The target is a three-helix bundle dimerization domain-containing protein from an unclassified Rathayibacter.

Target sequence: MPDDVNLDQIVSEVSARLRTRFPDRPAAEVESAVQAELDALAGRPVQDYLSVLTERAAKSRLKKSHPDA

Starting antibody Fv, numbered sequentially along each chain: VH: EVKLLESGGGLVQPGGSLKLSCAASGFLFHLHDMNWVRQAPGKGLEWIGEIKGDGSTINYTPSLKDKFIISRDNAKNTLYLQMIKVRSEDTALYYCVRSRGFLKIFLSWGQGTLVTVSA VL: QAVVTQESALTTSPGETVTLTCRSSTGAVTTSHYANWVQEKPDHLFTGLIGGTSNRIPGVPARFSGSLIGDKAALTITGAQTEDEAIYFCALWYNNYWVFGGGTKLTVL

In silico complex, binder last:
Amino acid sequence: MPDDVNLDQIVSEVSARLRTRFPDRPAAEVESAVQAELDALAGRPVQDYLSVLTERAAKSRLKKSHPDA
Amino acid sequence: EVKLLESGGGLVQPGGSLKLSCAASGFLFHLHDMNWVRQAPGKGLEWIGEIKGDGSTINYTPSLKDKFIISRDNAKNTLYLQMIKVRSEDTALYYCVRSRGFLKIFLSWGQGTLVTVSA
Amino acid sequence: QAVVTQESALTTSPGETVTLTCRSSTGAVTTSHYANWVQEKPDHLFTGLIGGTSNRIPGVPARFSGSLIGDKAALTITGAQTEDEAIYFCALWYNNYWVFGGGTKLTVL
Repeated sequence: MPDDVNLDQIVSEVSARLRTRFPDRPAAEVESAVQAELDALAGRPVQDYLSVLTERAAKSRLKKSHPDA
Repeated sequence: EVKLLESGGGLVQPGGSLKLSCAASGFLFHLHDMNWVRQAPGKGLEWIGEIKGDGSTINYTPSLKDKFIISRDNAKNTLYLQMIKVRSEDTALYYCVRSRGFLKIFLSWGQGTLVTVSA
Repeated sequence: QAVVTQESALTTSPGETVTLTCRSSTGAVTTSHYANWVQEKPDHLFTGLIGGTSNRIPGVPARFSGSLIGDKAALTITGAQTEDEAIYFCALWYNNYWVFGGGTKLTVL
């Protein structure tokens, strides 16, 4: 698995970008979604493009969870 | 560099209380689930419980549920374990353990703090 | 209440491959148990090795690997070294709590 300090950095950077796209969501909710998708990807054998793939997956997750939260 | 430093251990009488702390640095504390694990003298490891990074959920080993309260202060990068009405069987080294959320991996262990329960 | 069982002791020699196992009382160990392996060296020095069945923690030597073998989780040390003499614990996740095994004392002669 990748260095977990690098994973923290990816969460921070991706969350900052997604907060501008989802301004009505609490910052902690955006960060939690990014964390969840990064952790799912980081457990896989192929580690390339983690930041891009995490952002894509977290965006999709946030769109699907938009209803009453 | 990741550091976990437990403190607050010591001698306590049966029926007393004690609050342990774990100071964390070198990582984004709020992104990590934190755990308490103990080891009694000459014994194996026993998981006490976890608290999620954002503090939203706390889980305990079922048989230990009413003996401990886990909490965290993300502003101070500190994990806590409140011990309630301690008994002699609670004598152990108590470890702070960092894990990463959905991966469920025990990444880093502290050195432990010793709690001795003696009449 | 789940019980996690490990070999009490195993002996190996430098250069040999050794496999430690981790059995659940509830049935077969699956990826949903997220097996973890932790090494204890004197005095009470704990180092994580593997988590989520097979994910090697950064800095852990490549000779350590995790897998599922039959109904058990397994830690394999390929080419054991004298410094691998230690106690090895596994832990299994049961939806909302962890259970540690009793530990395996590995002797490297």

All structures and binding changes described here are computational predictions, not experimental observations.

## Step 1: CDR-H3

Does heavy-chain L103W/I105V improve predicted binding, or is it a liability?

Result: Neither; it is predicted to be neutral. Heavy-chain L103 rests against target D39, whereas the larger tryptophan reaches target M1, P2, L7 and A42 and hydrogen-bonds to the D39 backbone. Valine keeps isoleucine's contact with target M1. The broader footprint brings no clear benefit, so the starting design remains the baseline.

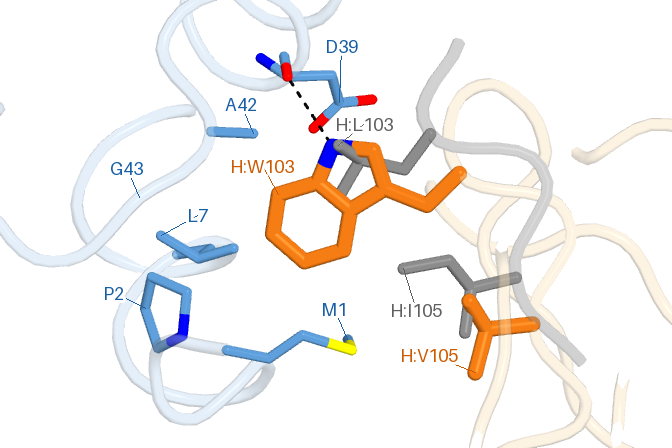
Heavy-chain L103W/I105V, with old side chains in gray, new ones in orange, and target residues including M1, L7, D39 and A42 in blue. The close-ups each come from a single predicted structure, whose polar contacts are dashed; a bond that most other predictions lack is treated as absent in the text.

## Step 2: CDR-H1 and CDR-H3

How does heavy-chain F27Y/L107I look for binding?

Result: Unremarkable, with predicted binding about the same. Either aromatic ring only grazes target D8. Heavy-chain L107 lies against target M1 and D4, while isoleucine merely brushes D4. A new hydrogen bond from heavy-chain H32 to target D8 may offset that loss.

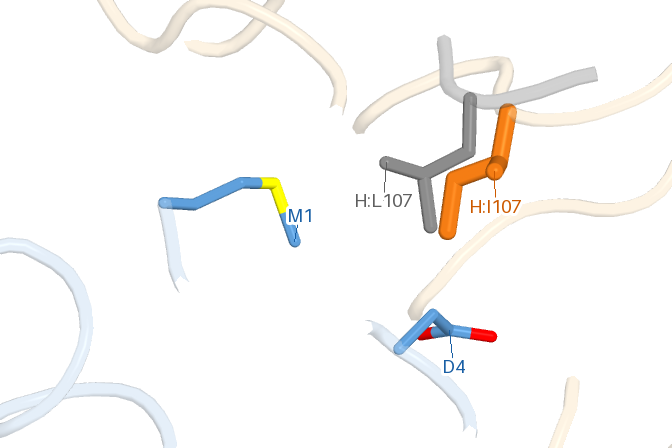
Heavy-chain L107I beside target M1 and D4.

## Step 3: CDR-H1 and CDR-H3

Evaluate heavy-chain F27L/L28F/G101S: better binder, worse binder, or equivalent?

Result: A worse predicted binder, with no reliable placement on the target. Of the original residues, only heavy-chain L28 makes substantial contact, through packing and a backbone hydrogen bond to target D8. Phenylalanine may fit poorly there, but any of the three replacements could be responsible.

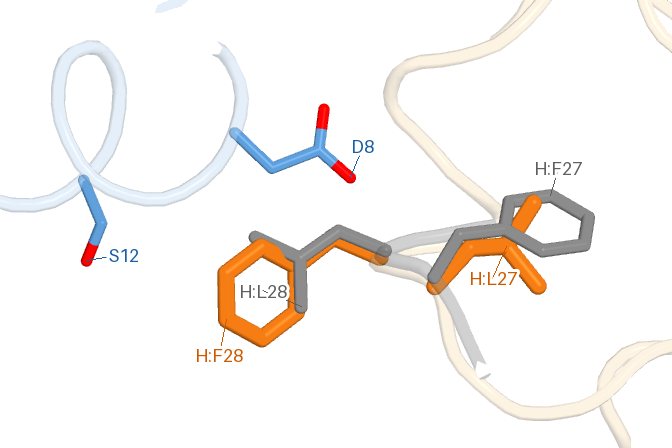
Heavy-chain F27L/L28F, overlaid on the baseline pose, near target D8 and S12.

## Step 4: CDR-H1

Does heavy-chain H30R improve predicted binding, or is it a liability?

Result: Neither; the computed effect is neutral. The histidine hydrogen-bonds to target E31. Arginine could pair with that acid, but this variant's pose is too uncertain to tell, and the replacement is not kept.

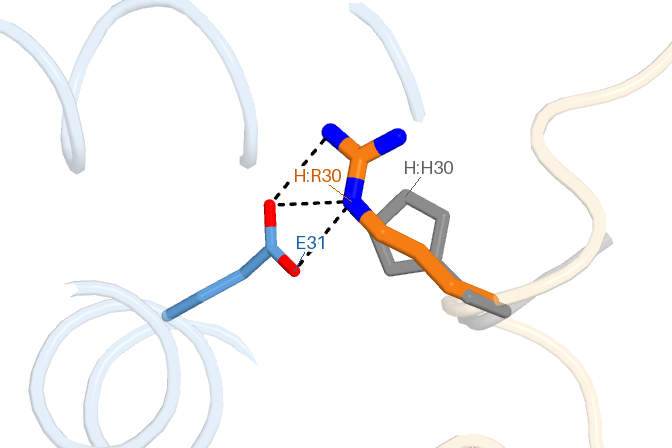
Heavy-chain H30R beside target E31.

## Step 5: CDR-H3

How does heavy-chain F102R look for binding?

Result: Unremarkable, with expected binding essentially unchanged. The phenylalanine sits against target A36 and D39, while arginine's contacts cannot be assigned with confidence. Tolerance of such a different side chain suggests that the ring contributes little overall.

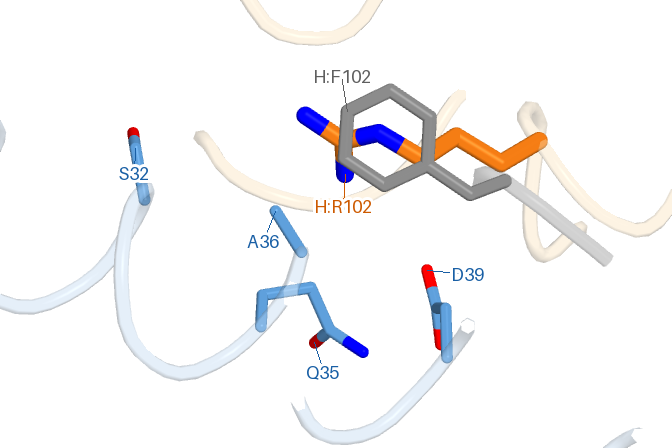
Heavy-chain F102R near target S32, Q35, A36 and D39.

## Step 6: CDR-H1 and CDR-H3

Evaluate heavy-chain H32K/F102I: better binder, worse binder, or equivalent?

Result: A worse binder, as modelled. In the baseline, heavy-chain H32 skims target D4 and D8, and heavy-chain F102 meets target A36 and D39. Placing lysine near two acids seems not to guarantee a gain, though without a dependable pose the cause stays open.

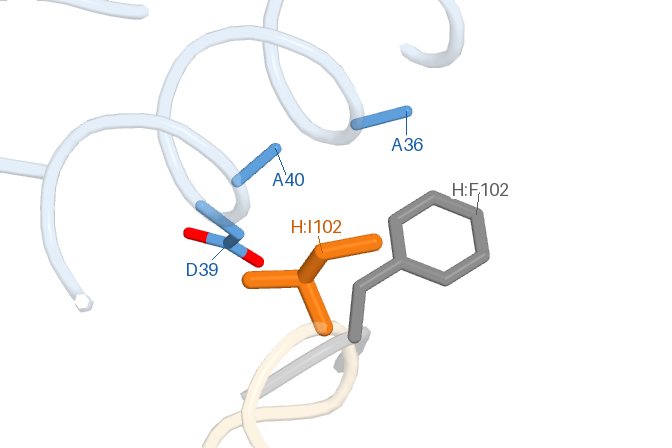
Heavy-chain F102I, overlaid on the baseline pose, near target A36, D39 and A40.

## Step 7: CDR-H1 and CDR-H3

Does heavy-chain L28G/L31Y/L107R improve predicted binding, or is it a liability?

Result: It is a predicted liability. Three heavy-chain leucines go at once: L28 from target D8, L31 from target D8, V11 and E31, and L107 from target M1 and D4. Losing their nonpolar packing is a plausible cost, but the new arrangement is uncertain.

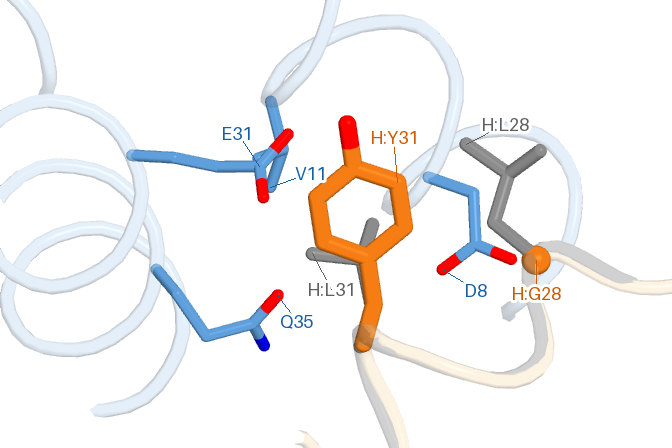
Heavy-chain L28G/L31Y, overlaid on the baseline pose, near target D8, V11, E31 and Q35.

## Step 8: CDR-H3

How does heavy-chain F102G/L103W/I105V look for binding?

Result: Promising: predicted binding improves, and all three replacements enter the baseline. Where leucine touches only target D39, tryptophan covers a nonpolar patch of target M1, P2, L7, L38, A42 and L50. Valine still meets target M1. Glycine gives up phenylalanine's packing, and heavy-chain R100 loses its salt bridge to target D39.

Only F102G separates this variant from the neutral one in step 1, so glycine makes the difference in this setting. It probably gives the loop room or flexibility to seat the tryptophan against target L38 and L50.

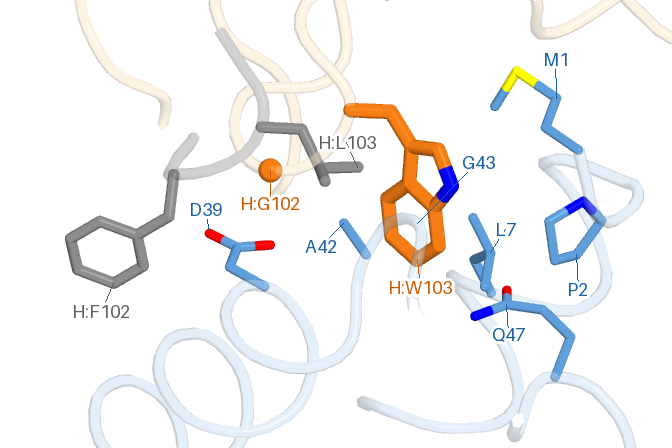
Heavy-chain F102G/L103W near target M1, P2, L7, D39 and A42.

## Step 9: CDR-H1 and CDR-H3

Evaluate heavy-chain L31M/W103D: better binder, worse binder, or equivalent?

Result: A far worse predicted binder, with no trustworthy pose. A small, charged aspartate is probably a poor substitute for tryptophan on the nonpolar patch. Methionine may also disturb the leucine's fit against target D8, V11 and E31.

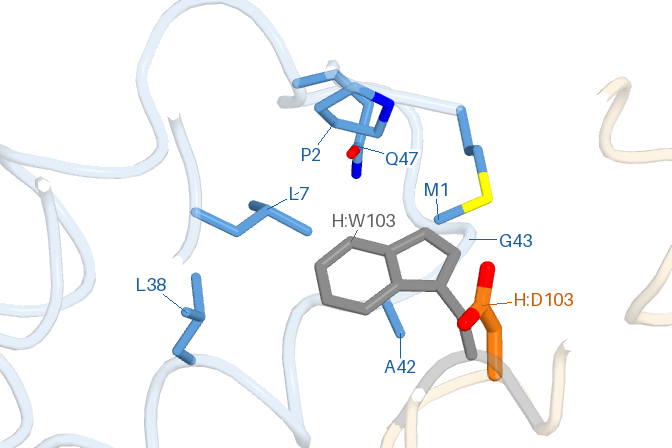
Heavy-chain W103D, overlaid on the baseline pose, near target M1, P2, L7, L38 and A42.

## Step 10: CDR-H1

Does heavy-chain L28I/H30R improve predicted binding, or is it a liability?

Result: It improves predicted binding, and both replacements join the baseline. Isoleucine preserves the packing and backbone hydrogen bond at target D8. Arginine exchanges histidine's hydrogen bond for packing and a salt bridge with target E31, while the heavy-chain G102 backbone gains a hydrogen bond to target D39. The charge pair is an appealing explanation, but H30R alone is neutral on the earlier baseline in step 4, so neither replacement earns sole credit.

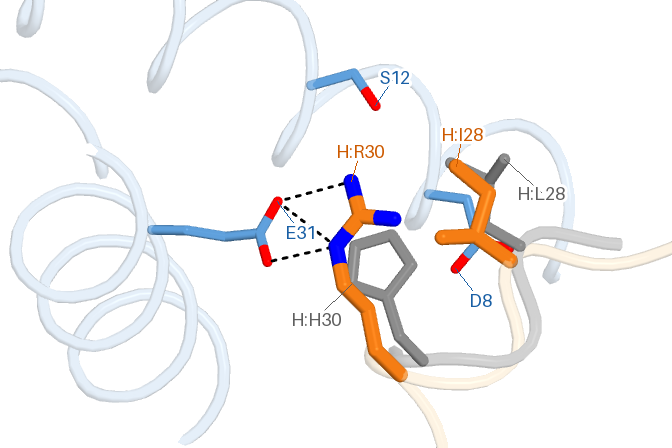
Heavy-chain L28I/H30R beside target D8, S12 and E31.

## Step 11: All three heavy-chain CDRs

How does heavy-chain I28T/D54N/G102I look for binding?

Result: Poor; predicted binding deteriorates sharply. Threonine keeps the contacts with target D8, and asparagine loses only a faint touch on target S32. Isoleucine packs against target D39 and A40 in place of glycine's backbone hydrogen bond. Despite gains in CDR-H1, heavy-chain W103 loses target L38 and A42, and heavy-chain R100 loses its salt bridge to target D4. Added bulk may unseat the neighbouring tryptophan, consistent with step 8.

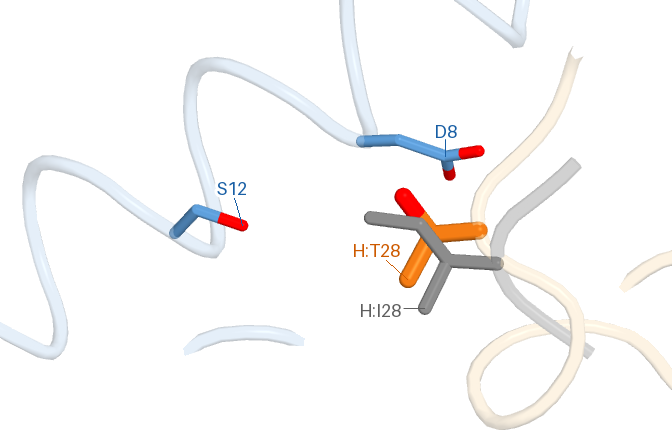
Heavy-chain I28T beside target D8 and S12.

## Step 12: CDR-H1 and CDR-H3

Evaluate heavy-chain I28L/G102K: better binder, worse binder, or equivalent?

Result: A much worse binder by prediction, with its contacts unresolved. Leucine makes the same contacts with target D8 as isoleucine in earlier baselines. Suspicion therefore falls on losing the glycine beside heavy-chain W103, although that change is not isolated.

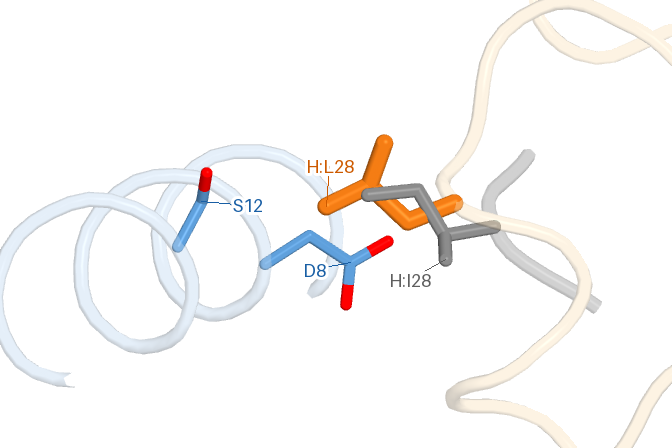
Heavy-chain I28L beside target D8 and S12.

## Step 13: CDR-H1 and CDR-H3

Does heavy-chain L31I/G102R/W103L improve predicted binding, or is it a liability?

Result: It is a large predicted liability, and no clear pose emerges. Leucine offers the nonpolar patch less surface than tryptophan, arginine adds bulk near target D39, and isoleucine changes the shape facing target V11. Each could contribute.

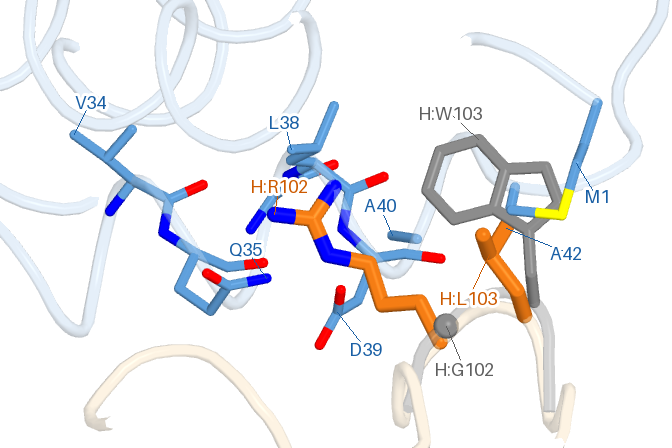
Heavy-chain G102R/W103L, overlaid on the baseline pose, near target M1, L38, D39 and A42.

## Step 14: CDR-H1 and CDR-H3

How does heavy-chain I28V/L31R/R100K look for binding?

Result: Poor; computed binding falls steeply, and the geometry is uncertain. Heavy-chain R100 bridges target D4 and D8 while resting on L7, a network that lysine may not reproduce with its single amino group. L31R also puts a charge where leucine meets target V11, and I28V trims the side chain against target D8. Their effects cannot be separated.

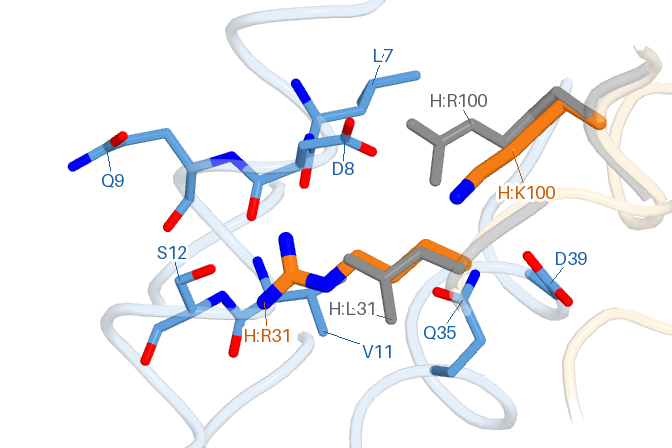
Heavy-chain L31R/R100K, overlaid on the baseline pose, near target L7, D8, V11 and D39.

## Step 15: CDR-H1

Evaluate heavy-chain L31N: better binder, worse binder, or equivalent?

Result: A worse predicted binder. Asparagine hydrogen-bonds to target D8 but surrenders leucine's packing against target D8, V11 and E31. Heavy-chain I28 and H32 also lose their hydrogen bonds to target D8, although heavy-chain D54 gains one to target S32. This single replacement suggests that nonpolar packing is worth more here than a polar contact.

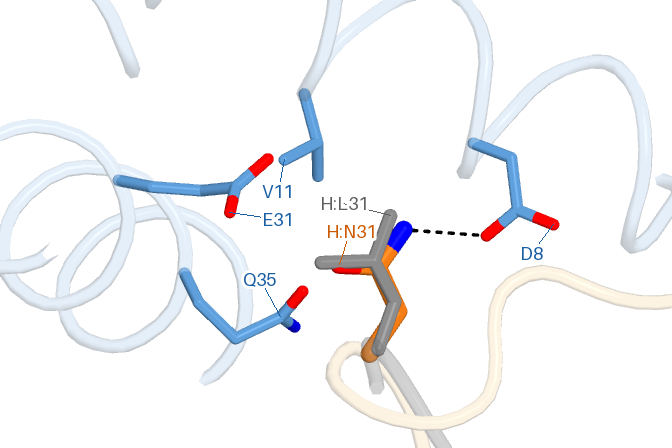
Heavy-chain L31N beside target D8, V11, E31 and Q35.

## Step 16: CDR-H3

Does heavy-chain G102F/W103L/L107Q improve predicted binding, or is it a liability?

Result: It is predicted to be a severe liability. The variant undoes the glycine and tryptophan pairing from step 8 and puts a polar glutamine where leucine meets target M1 and D4. Lost nonpolar contact is a likely cause, though there is no reliable pose to confirm it.

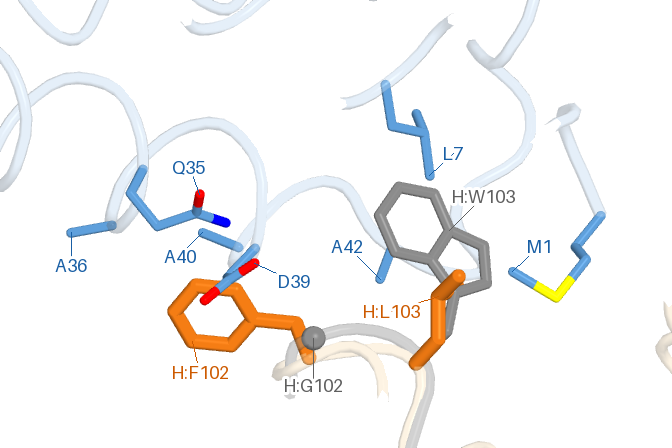
Heavy-chain G102F/W103L, overlaid on the baseline pose, near target M1, L7, A36, D39 and A42.

## Step 17: CDR-H3

How does heavy-chain R98K look for binding?

Result: Promising: modelled binding improves, and the replacement is kept. Lysine retains arginine's salt bridge to target D4, while heavy-chain H32 gains packing against target D4 and loses its hydrogen bond to D8. The smaller charged group may let the histidine settle closer to target D4, but the contacts do not clearly explain the gain.

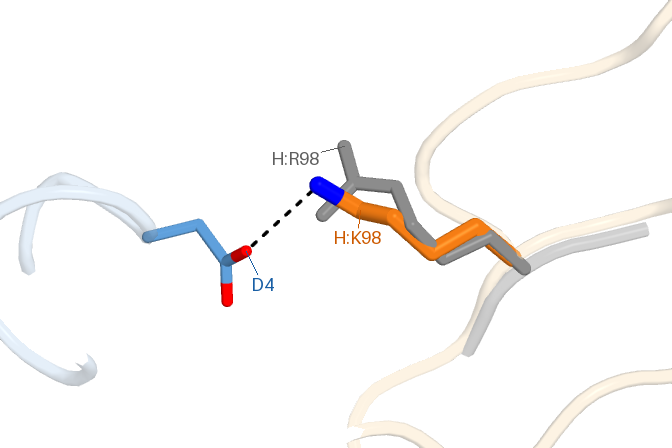
Heavy-chain R98K beside target D4.

## What the predictions favor

The best design carries heavy-chain L28I/H30R/R98K/F102G/L103W/I105V. It is predicted to bind far better than the starting design, with moderate confidence in the modelled interface.

Final sequence: VH: EVKLLESGGGLVQPGGSLKLSCAASGFIFRLHDMNWVRQAPGKGLEWIGEIKGDGSTINYTPSLKDKFIISRDNAKNTLYLQMIKVRSEDTALYYCVKSRGGWKVFLSWGQGTLVTVSA VL: QAVVTQESALTTSPGETVTLTCRSSTGAVTTSHYANWVQEKPDHLFTGLIGGTSNRIPGVPARFSGSLIGDKAALTITGAQTEDEAIYFCALWYNNYWVFGGGTKLTVL

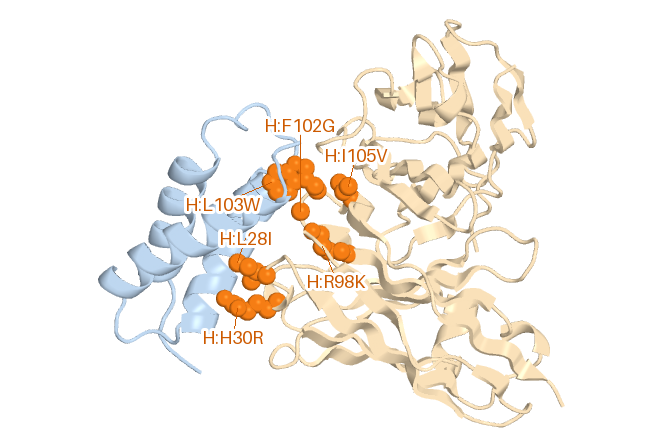
The whole final complex, with the target in pale blue, the binder in pale orange, and side chains that differ from the start as orange spheres.

The predictions favor a large aromatic side chain on the target's nonpolar patch of M1, P2, L7, L38, A42 and L50. Heavy-chain W103 supplies it, and its benefit appears with heavy-chain G102 beside it. Nonpolar heavy-chain V105 and L107 and light-chain P58 surround target M1, which also shares a backbone hydrogen bond with light-chain R56.

They also favor well-placed positive charges against the target's acids: heavy-chain R30 at target E31, heavy-chain R100 at target D4 and D8, and lysine over arginine at heavy-chain position 98, facing target D4. Heavy-chain H32 adds a hydrogen bond to that same aspartate. Medium-sized aliphatic side chains complete the interface, with heavy-chain I28 on target D8 and heavy-chain L31 across target D8, V11 and E31.

The clearest thing to avoid is trading the packing of heavy-chain L31 for a small polar side chain. With less certainty, because the replacements come in groups, the predictions also argue against shrinking or charging heavy-chain W103, putting bulk in place of its neighbouring glycine, or adding positive charge at the expense of the interface leucines.